The target is an N-acetyltransferase domain-containing protein from Pseudomonadota, or possibly one domain of it.

Target sequence: MSDIERHVSDTKGRYVLTRDGVEAELTYSIMSPQRIIADHTGVPDALRGSGAGRELVERLVADARAEGVTIIALCPFVRAQASRHPEWADVFS

The binder is a nanobody, numbered sequentially along its chain rather than by an antibody scheme.

Starting sequence: QVQLVESGGGLVQPGRSLRLSCAASGYTLSTYGVAWYRQAPGKQRELVASINPNGRTNYADSVKGRFTISRDNGKNTVYLQMNSLKPEDTAVYYCNVGILGYWGQGTQVTVSS

In silico complex, binder last:
């Protein structure tokens, strides 16, 4: 099961993956009720190569599908993940 | 301030039905995706069903064909019709507007003979 927590305050959201006491994150801004901008992915060196960033994007995609939300991939990492996954085209704009 | 209030839970025998309601106050639900989650003791919270603003629905495999999510925008309410209930459906059910981070307080569903 996923160790990823989602936090939302005002117009910002943050997914946090904690592994071995180290946090990786993915942040987004809420543009409208059905549209978000994924603006940052932060994976510390301690988690590099562990798949943490991919897991964060996978959770973002799953939530976006369930909620009828589309994602603008401003973050280069998220954009690269989206290009590798044509099956996610329904949630990226 | 938005409030989400779940209702309709209870104790029922296997094979029976319940209808859960999620009513919003202080805000209009019609433009947001709304989801039902459930959490059984000792387990992680899991998605059960969701409905997006255009009416598209999604279901967990474990409930497909038995549960139906629907929306009544005139009453600012989302429903979960739960048919053919099984002991495995026993959990606290939560209503959620994920993009806003709003959760209801939960309603208990217990399926037991």
């Amino acid at each position: 099961m996923s160790d990823i927590e989602r936090h939302v305050s005002d117009t910002k959201g943050r997914y946090v993956l904690t592994r071995d006491g180290v946090e990786a994150e993915l942040t987004y801004s809420i543009m409208s009720p059905q549209r978000i901008i994924a603006d940052h992915t932060g994976v510390p060196d301690a988690l590099r190569g562990s798949g943490a960033g991919r897991e964060l994007v996978e959770r973002l995609v799953a939530d976006a599908r369930a909620e009828g939300v589309t994602i603008i991939a401003l973050c280069p990492f998220v954009r690269a993940q989206a290009s590798r996954h044509p099956e996610w085209a329904d949630v990226f704009s | 301030q938005v409030q989400l209030v779940e209702s309709g839970g209870g104790l029922v025998q296997p094979g029976r039905s319940l209808r859960l309601s999620c009513a919003a106050s202080g805000y209009t639900l019609s433009t947001y995706g709304v989801a039902w989650y459930r959490q059984a003791p000792g387990k992680q919270r899991e998605l059960v069903a969701s409905i997006n603003p255009n009416g598209r629905t999604n279901y967990a495999d474990s409930v497909k064909g038995r549960f139906t999510i629907s929306r009544d925008n005139g009453k600012n309410t989302v429903y979960l019709q739960m048919n053919s209930l099984k002991p495995e459906d026993t959990a606290v059910y939560y209503c959620n507007v994920g993009i806003l981070g709003y959760w209801g307080q939960g309603t208990q569903v217990t399926v037991s003979s």

The site spans a target helix around Ala66, the loop holding Pro33 and Gln34, and neighbouring strands. All structures and outcomes here come from computer prediction, not measurement.

## Mutant 1: G98V

Is the G98V mutant predicted to gain or lose affinity relative to the starting design?

Result: It loses a great deal of predicted affinity. The backbone of Gly98, in the binder's CDR3, hydrogen-bonds to target Arg6. With valine, no reliable complex emerges. A branched side chain may crowd this spot or restrict the loop's shape.

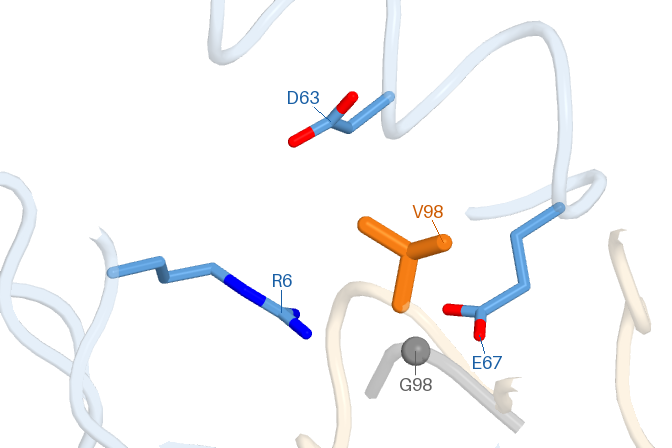
G98V near target Arg6, Asp63 and Glu67, with the old side chain gray, the new one orange and target residues blue. The close-ups each come from a single predicted structure, whose polar contacts are dashed; some don't hold up in repeat predictions, and the text doesn't count them.

## Mutant 2: S50P

Would you expect S50P to loosen the binder's hold?

Result: Yes, the modelled hold loosens. Ser50 in CDR2 rests against target Ala66 and hydrogen-bonds to its backbone. Proline cannot donate that bond and may distort the binder's strand; the mutant's placement is uncertain.

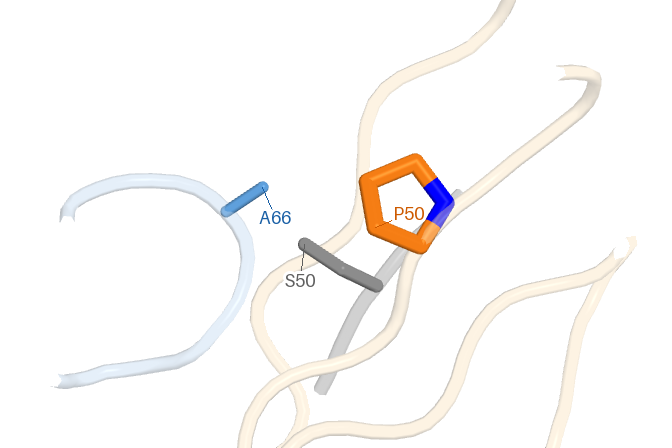
S50P beside target Ala66.

## Mutant 3: P53S and N58T

Can the P53S, N58T mutant out-bind the best design so far in prediction?

Result: No, it is predicted to fall short. In CDR2, Pro53 lies against target Gln34, and Asn58 hydrogen-bonds to the backbone of target Arg65. The mutant has no dependable binding position, and either replacement could be responsible.

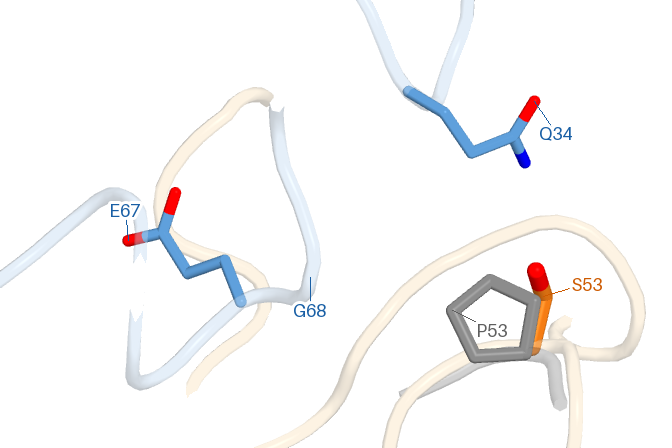
P53S with target Gln34, Glu67 and Gly68.

## Mutant 4: I51V

Is I51V predicted to improve on the best design so far?

Result: No, the two are roughly equal. Isoleucine and valine at this CDR2 position both only graze target Ala66, so one carbon less appears to matter little. Ile51 stays.

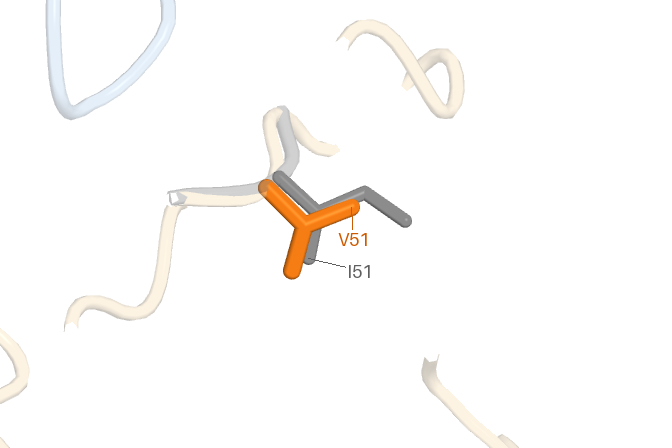
I51V, with no target residue close enough to draw.

## Mutant 5: N96G and L100F

Do N96G and L100F together enhance predicted binding?

Result: Yes, greatly, and both CDR3 replacements are carried forward. Asn96 has no lasting target contact, while Gly96 brushes target Glu67. Leu100 only skims target Val8, while Phe100 lies against the target's nonpolar Ile30, Pro33, Ile36 and Val69.

Elsewhere, binder Tyr37 gains hydrogen bonds to target Arg6 and Glu67, and binder Tyr32 meets Gln34. Binder Asn52, Pro53 and Ile99 lose their packing against Gly68, Gln34 and Ile30, respectively. The interface seems to resettle, though this mutant alone cannot show which replacement drives it.

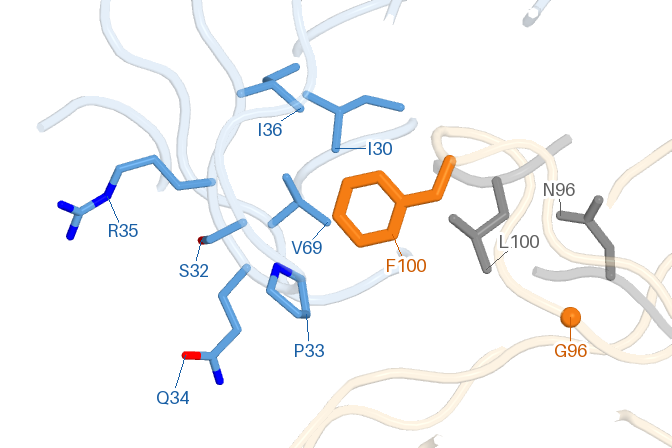
L100F and N96G, with target residues including Ile30, Pro33, Ile36 and Val69.

## Mutant 6: G33A and I99S

Claim: the G33A, I99S mutant is predicted to bind better than the best design so far. Agree or disagree?

Result: Disagree; predicted binding is far worse. Gly33 in CDR1 lightly touches target Glu67. Ile99 in CDR3 nestles among target Tyr28, Ile36, Asp63, Ala64 and Val69, with backbone hydrogen bonds to Tyr28 and Glu67. No convincing complex remains. Serine would fill that space poorly, but the two effects are entangled.

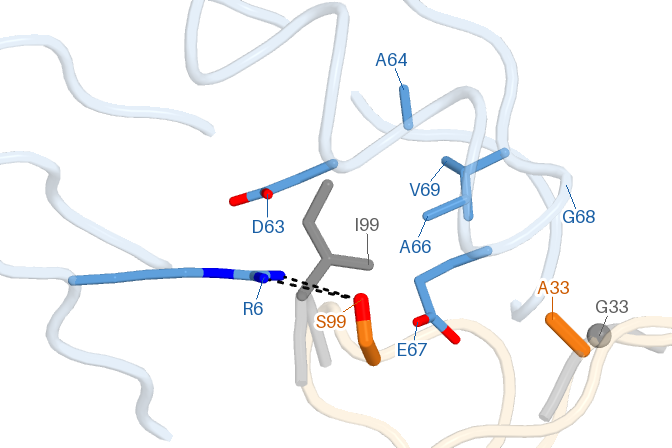
I99S and G33A, with target residues including Asp63, Ala64, Glu67 and Val69.

## Mutant 7: G33A

Does G33A alone gain or lose predicted affinity?

Result: It loses heavily. The slight contact of binder Gly33 with target Glu67 gives way to an uncertain complex, suggesting that even a methyl group is too much, or that the backbone needs glycine. This replacement suffices for a large loss, so the effect of I99S remains unknown.

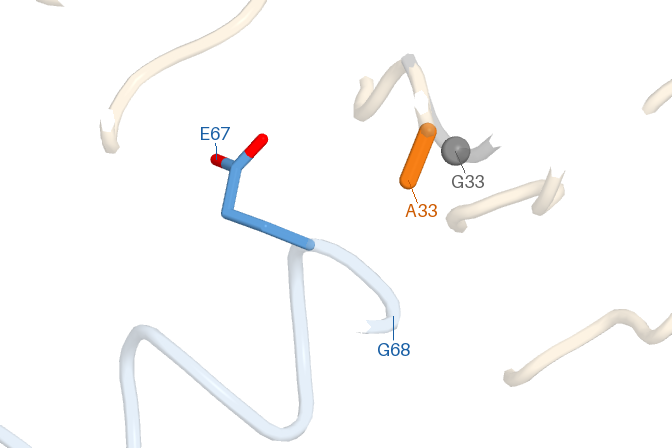
G33A near target Glu67 and Gly68.

## Mutant 8: F100L

Would you expect F100L to loosen the hold?

Result: No, the modelled hold tightens, and Leu100 is kept. Leucine retains target Ile30 and Pro33 but gives up Ile36 and Val69, while binder Ile99 now packs against Glu67. The smaller side chain may let CDR3 settle better.

This design differs from the start only by N96G, which therefore earns credit for the large predicted gain. Removing that side chain plausibly makes room for target Glu67.

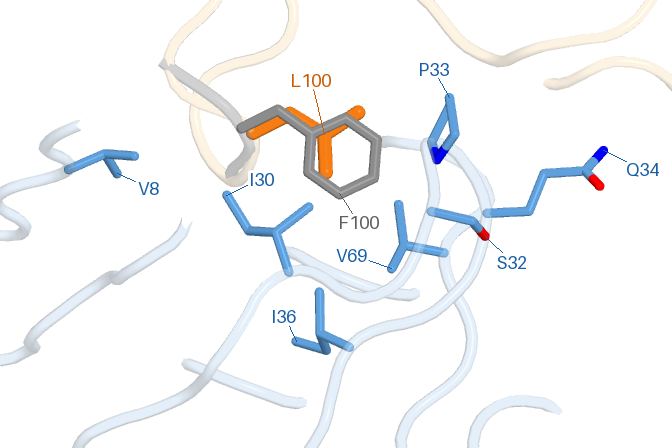
F100L, with target residues including Ile30, Pro33, Ile36 and Val69.

## Mutant 9: A35V

Can the A35V mutant out-bind the best design so far in prediction?

Result: No, it is predicted to fall far short. Ala35 in CDR1 sits against target Glu67, whereas valine only grazes Ala66 and Glu67. Binder Tyr37 loses its hydrogen bonds to Arg6 and Glu67, and Tyr32 leaves Gln34. Binder Asn52 and Pro53 regain their starting contacts, as though the added bulk pushes the binder back toward its earlier position.

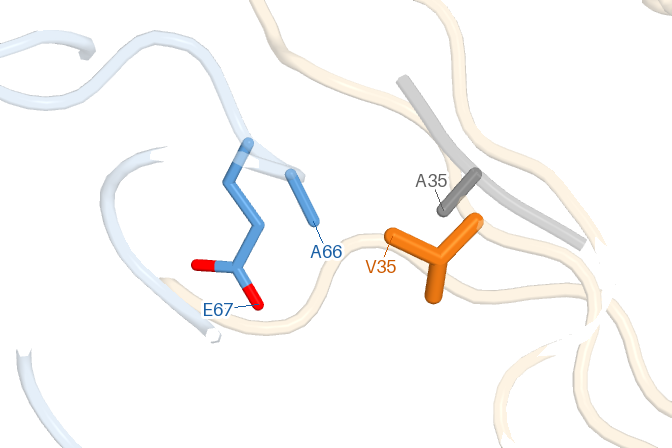
A35V beside target Ala66 and Glu67.

## Mutant 10: L100D

Is L100D predicted to be an improvement?

Result: No, it is a large step backward. Binder Leu100 covers target Ile30 and Pro33; with aspartate, the binder cannot be placed reliably. Burying a charge against these nonpolar residues is probably costly.

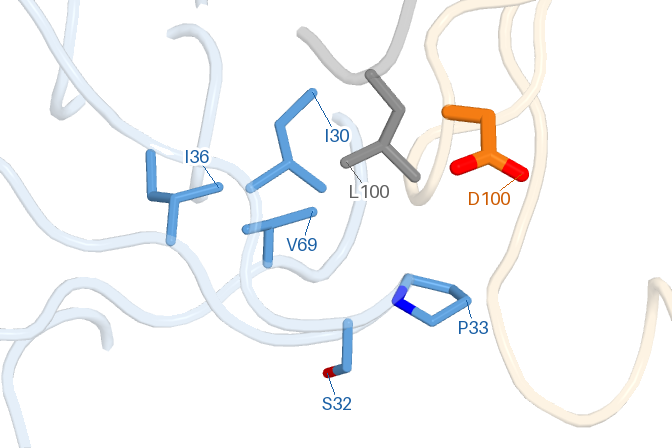
L100D laid onto the earlier design's pose, near target Ile30, Pro33 and Val69.

## Mutant 11: A35K

Does A35K enhance predicted binding?

Result: No, it sharply reduces it. Lysine might seem a natural partner for target Glu67, which binder Ala35 touches, yet no trustworthy complex results. As with valine, lack of room is the likely reason.

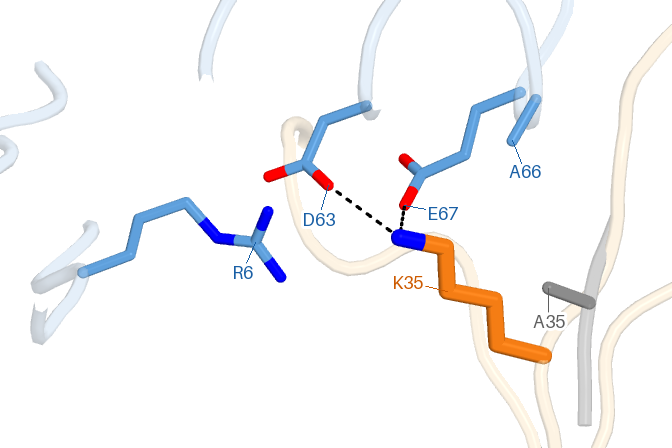
A35K among target Arg6, Asp63, Ala66 and Glu67.

## Mutant 12: L100M

Claim: the L100M mutant is predicted to bind better than the best design so far. Agree or disagree?

Result: Disagree; it is about equal, and Leu100 stays. Methionine keeps target Ile30 and Pro33 and adds Ser32 and Val69, but binder Ala35, Tyr37 and Ile99 stop packing against Glu67. The nonpolar chain seems to suit the patch, with gains and losses perhaps cancelling.

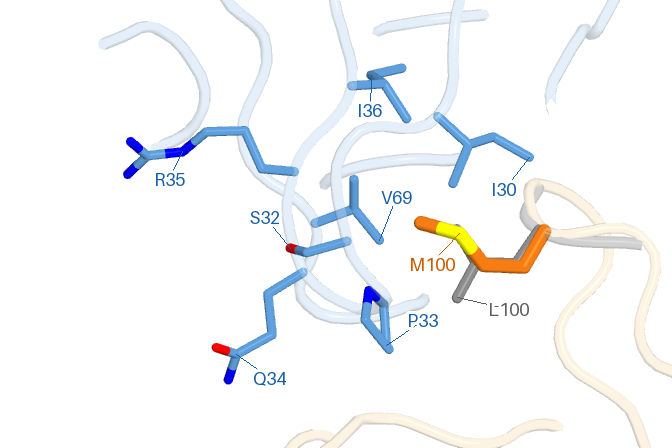
L100M, with target residues including Ile30, Ser32, Pro33 and Val69.

## Mutant 13: A35Y

Does the A35Y mutant gain or lose predicted affinity?

Result: It loses a great deal. Swapping binder Ala35 for an aromatic ring beside target Glu67 leaves no credible complex. Branched, charged and aromatic side chains all fare badly here, pointing to size as the constraint.

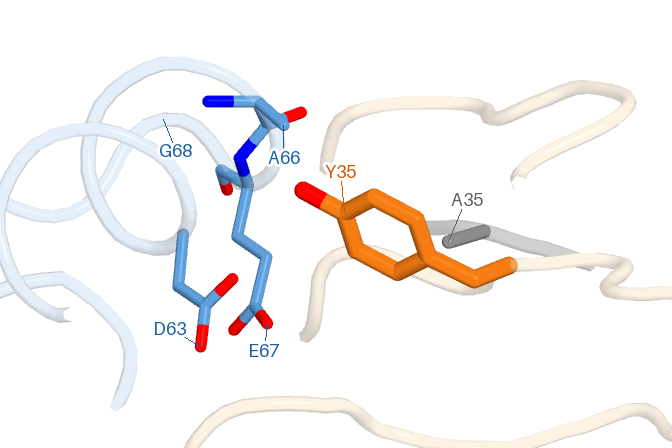
A35Y among target Asp63, Ala66, Glu67 and Gly68.

## Mutant 14: I99E

Would you expect I99E to loosen the hold?

Result: Yes, the modelled hold loosens greatly, and the binder's position becomes uncertain. Binder Ile99 fills a largely nonpolar pocket of target Tyr28, Ile36, Ala64 and Val69, edged by Asp63 and Glu67. Glutamate would probably both bury a charge and repel those acids.

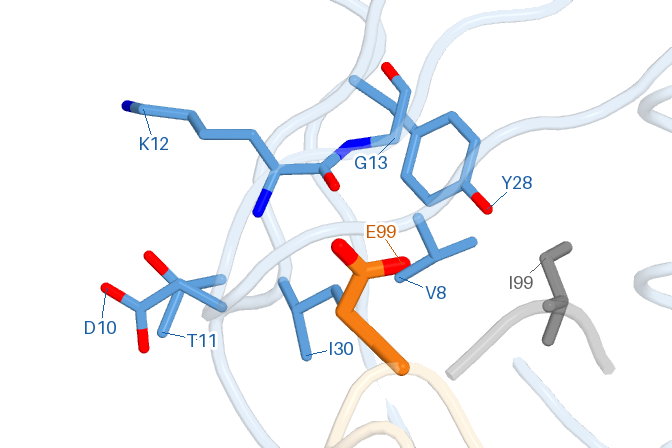
I99E laid onto the earlier design's pose, with target residues including Val8, Tyr28 and Ile30.

## Mutant 15: I51T

Can the I51T mutant out-bind the best design so far in prediction?

Result: Yes, it is predicted to, and Thr51 is carried forward. Like isoleucine, threonine only brushes target Ala66, so the contacts do not explain the gain. Since similarly sized valine makes no difference, the hydroxyl may act indirectly on CDR2.

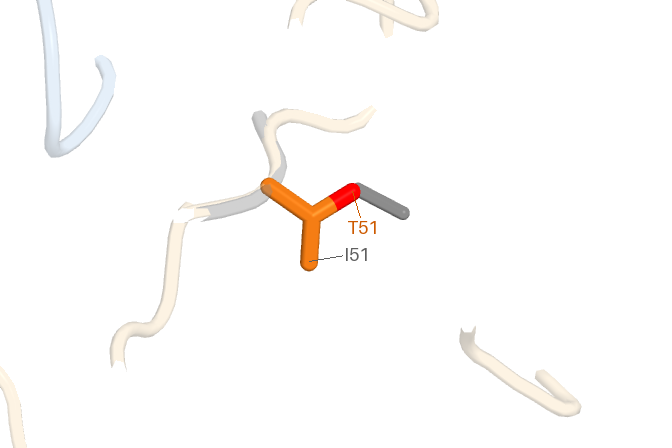
I51T, with no target residue near enough to show.

## Mutant 16: V97F

Is V97F predicted to improve on the best design so far?

Result: No, it is a major step backward. Val97 in CDR3 presses against target Glu67, which phenylalanine hardly reaches. Binder Ala35 also loses Glu67, and binder Arg56 moves away from target Arg65. Although that separates two positive charges, the ring appears to disrupt the close fit.

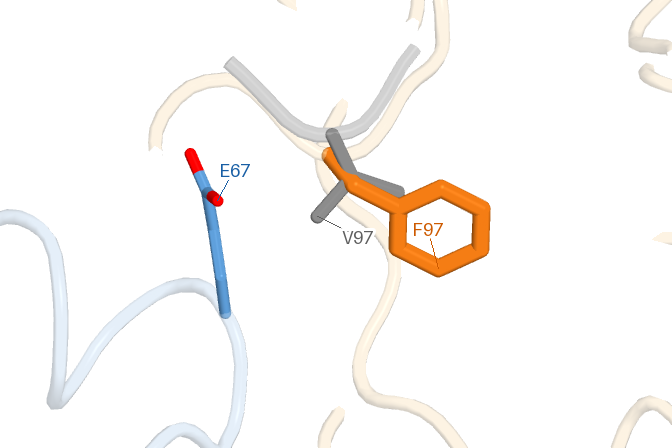
V97F beside target Glu67.

## Mutant 17: T31N

Does T31N enhance predicted binding?

Result: No, it is essentially unaltered, and Thr31 stays. Either residue at this CDR1 position hydrogen-bonds to target Gln34 through its backbone, which probably explains the tolerance.

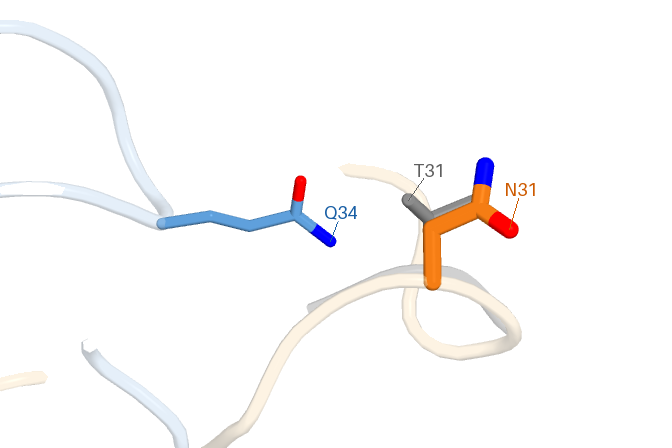
T31N beside target Gln34.

## What the target wants

The best design overall carries I51T and N96G. It has a confidently modelled interface and far better predicted binding than the start.

Final sequence: QVQLVESGGGLVQPGRSLRLSCAASGYTLSTYGVAWYRQAPGKQRELVASTNPNGRTNYADSVKGRFTISRDNGKNTVYLQMNSLKPEDTAVYYCGVGILGYWGQGTQVTVSS

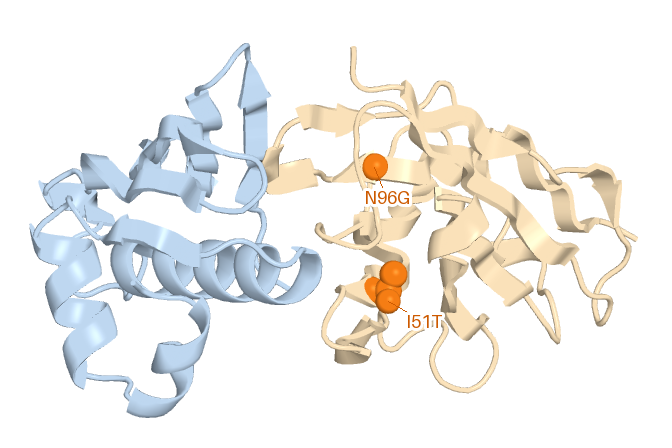
The final complex, with the target pale blue, the binder pale orange and side chains that differ from the start as orange spheres.

The predictions favor a close fit around target Glu67. That means glycine at binder positions 33, 96 and 98, alanine at 35 and valine at 97, with Tyr37 hydrogen-bonding to Glu67 and target Arg6.

They also favor nonpolar side chains at the CDR3 tip: isoleucine at 99 for the pocket by target Tyr28, Ile36 and Val69, and leucine or methionine, ahead of phenylalanine, at 100 for Ile30 and Pro33.

In CDR2, binder Ser50 and Asn52 hydrogen-bond to the target backbone at Arg65, Ala66 and Gly68, Arg56 forms a salt bridge with target Asp90, and threonine is preferred at 51. Binder position 31 accepts threonine or asparagine.

The changes the predictions disfavor most clearly are added bulk around target Glu67, negative charge at binder positions 99 or 100, and proline at 50.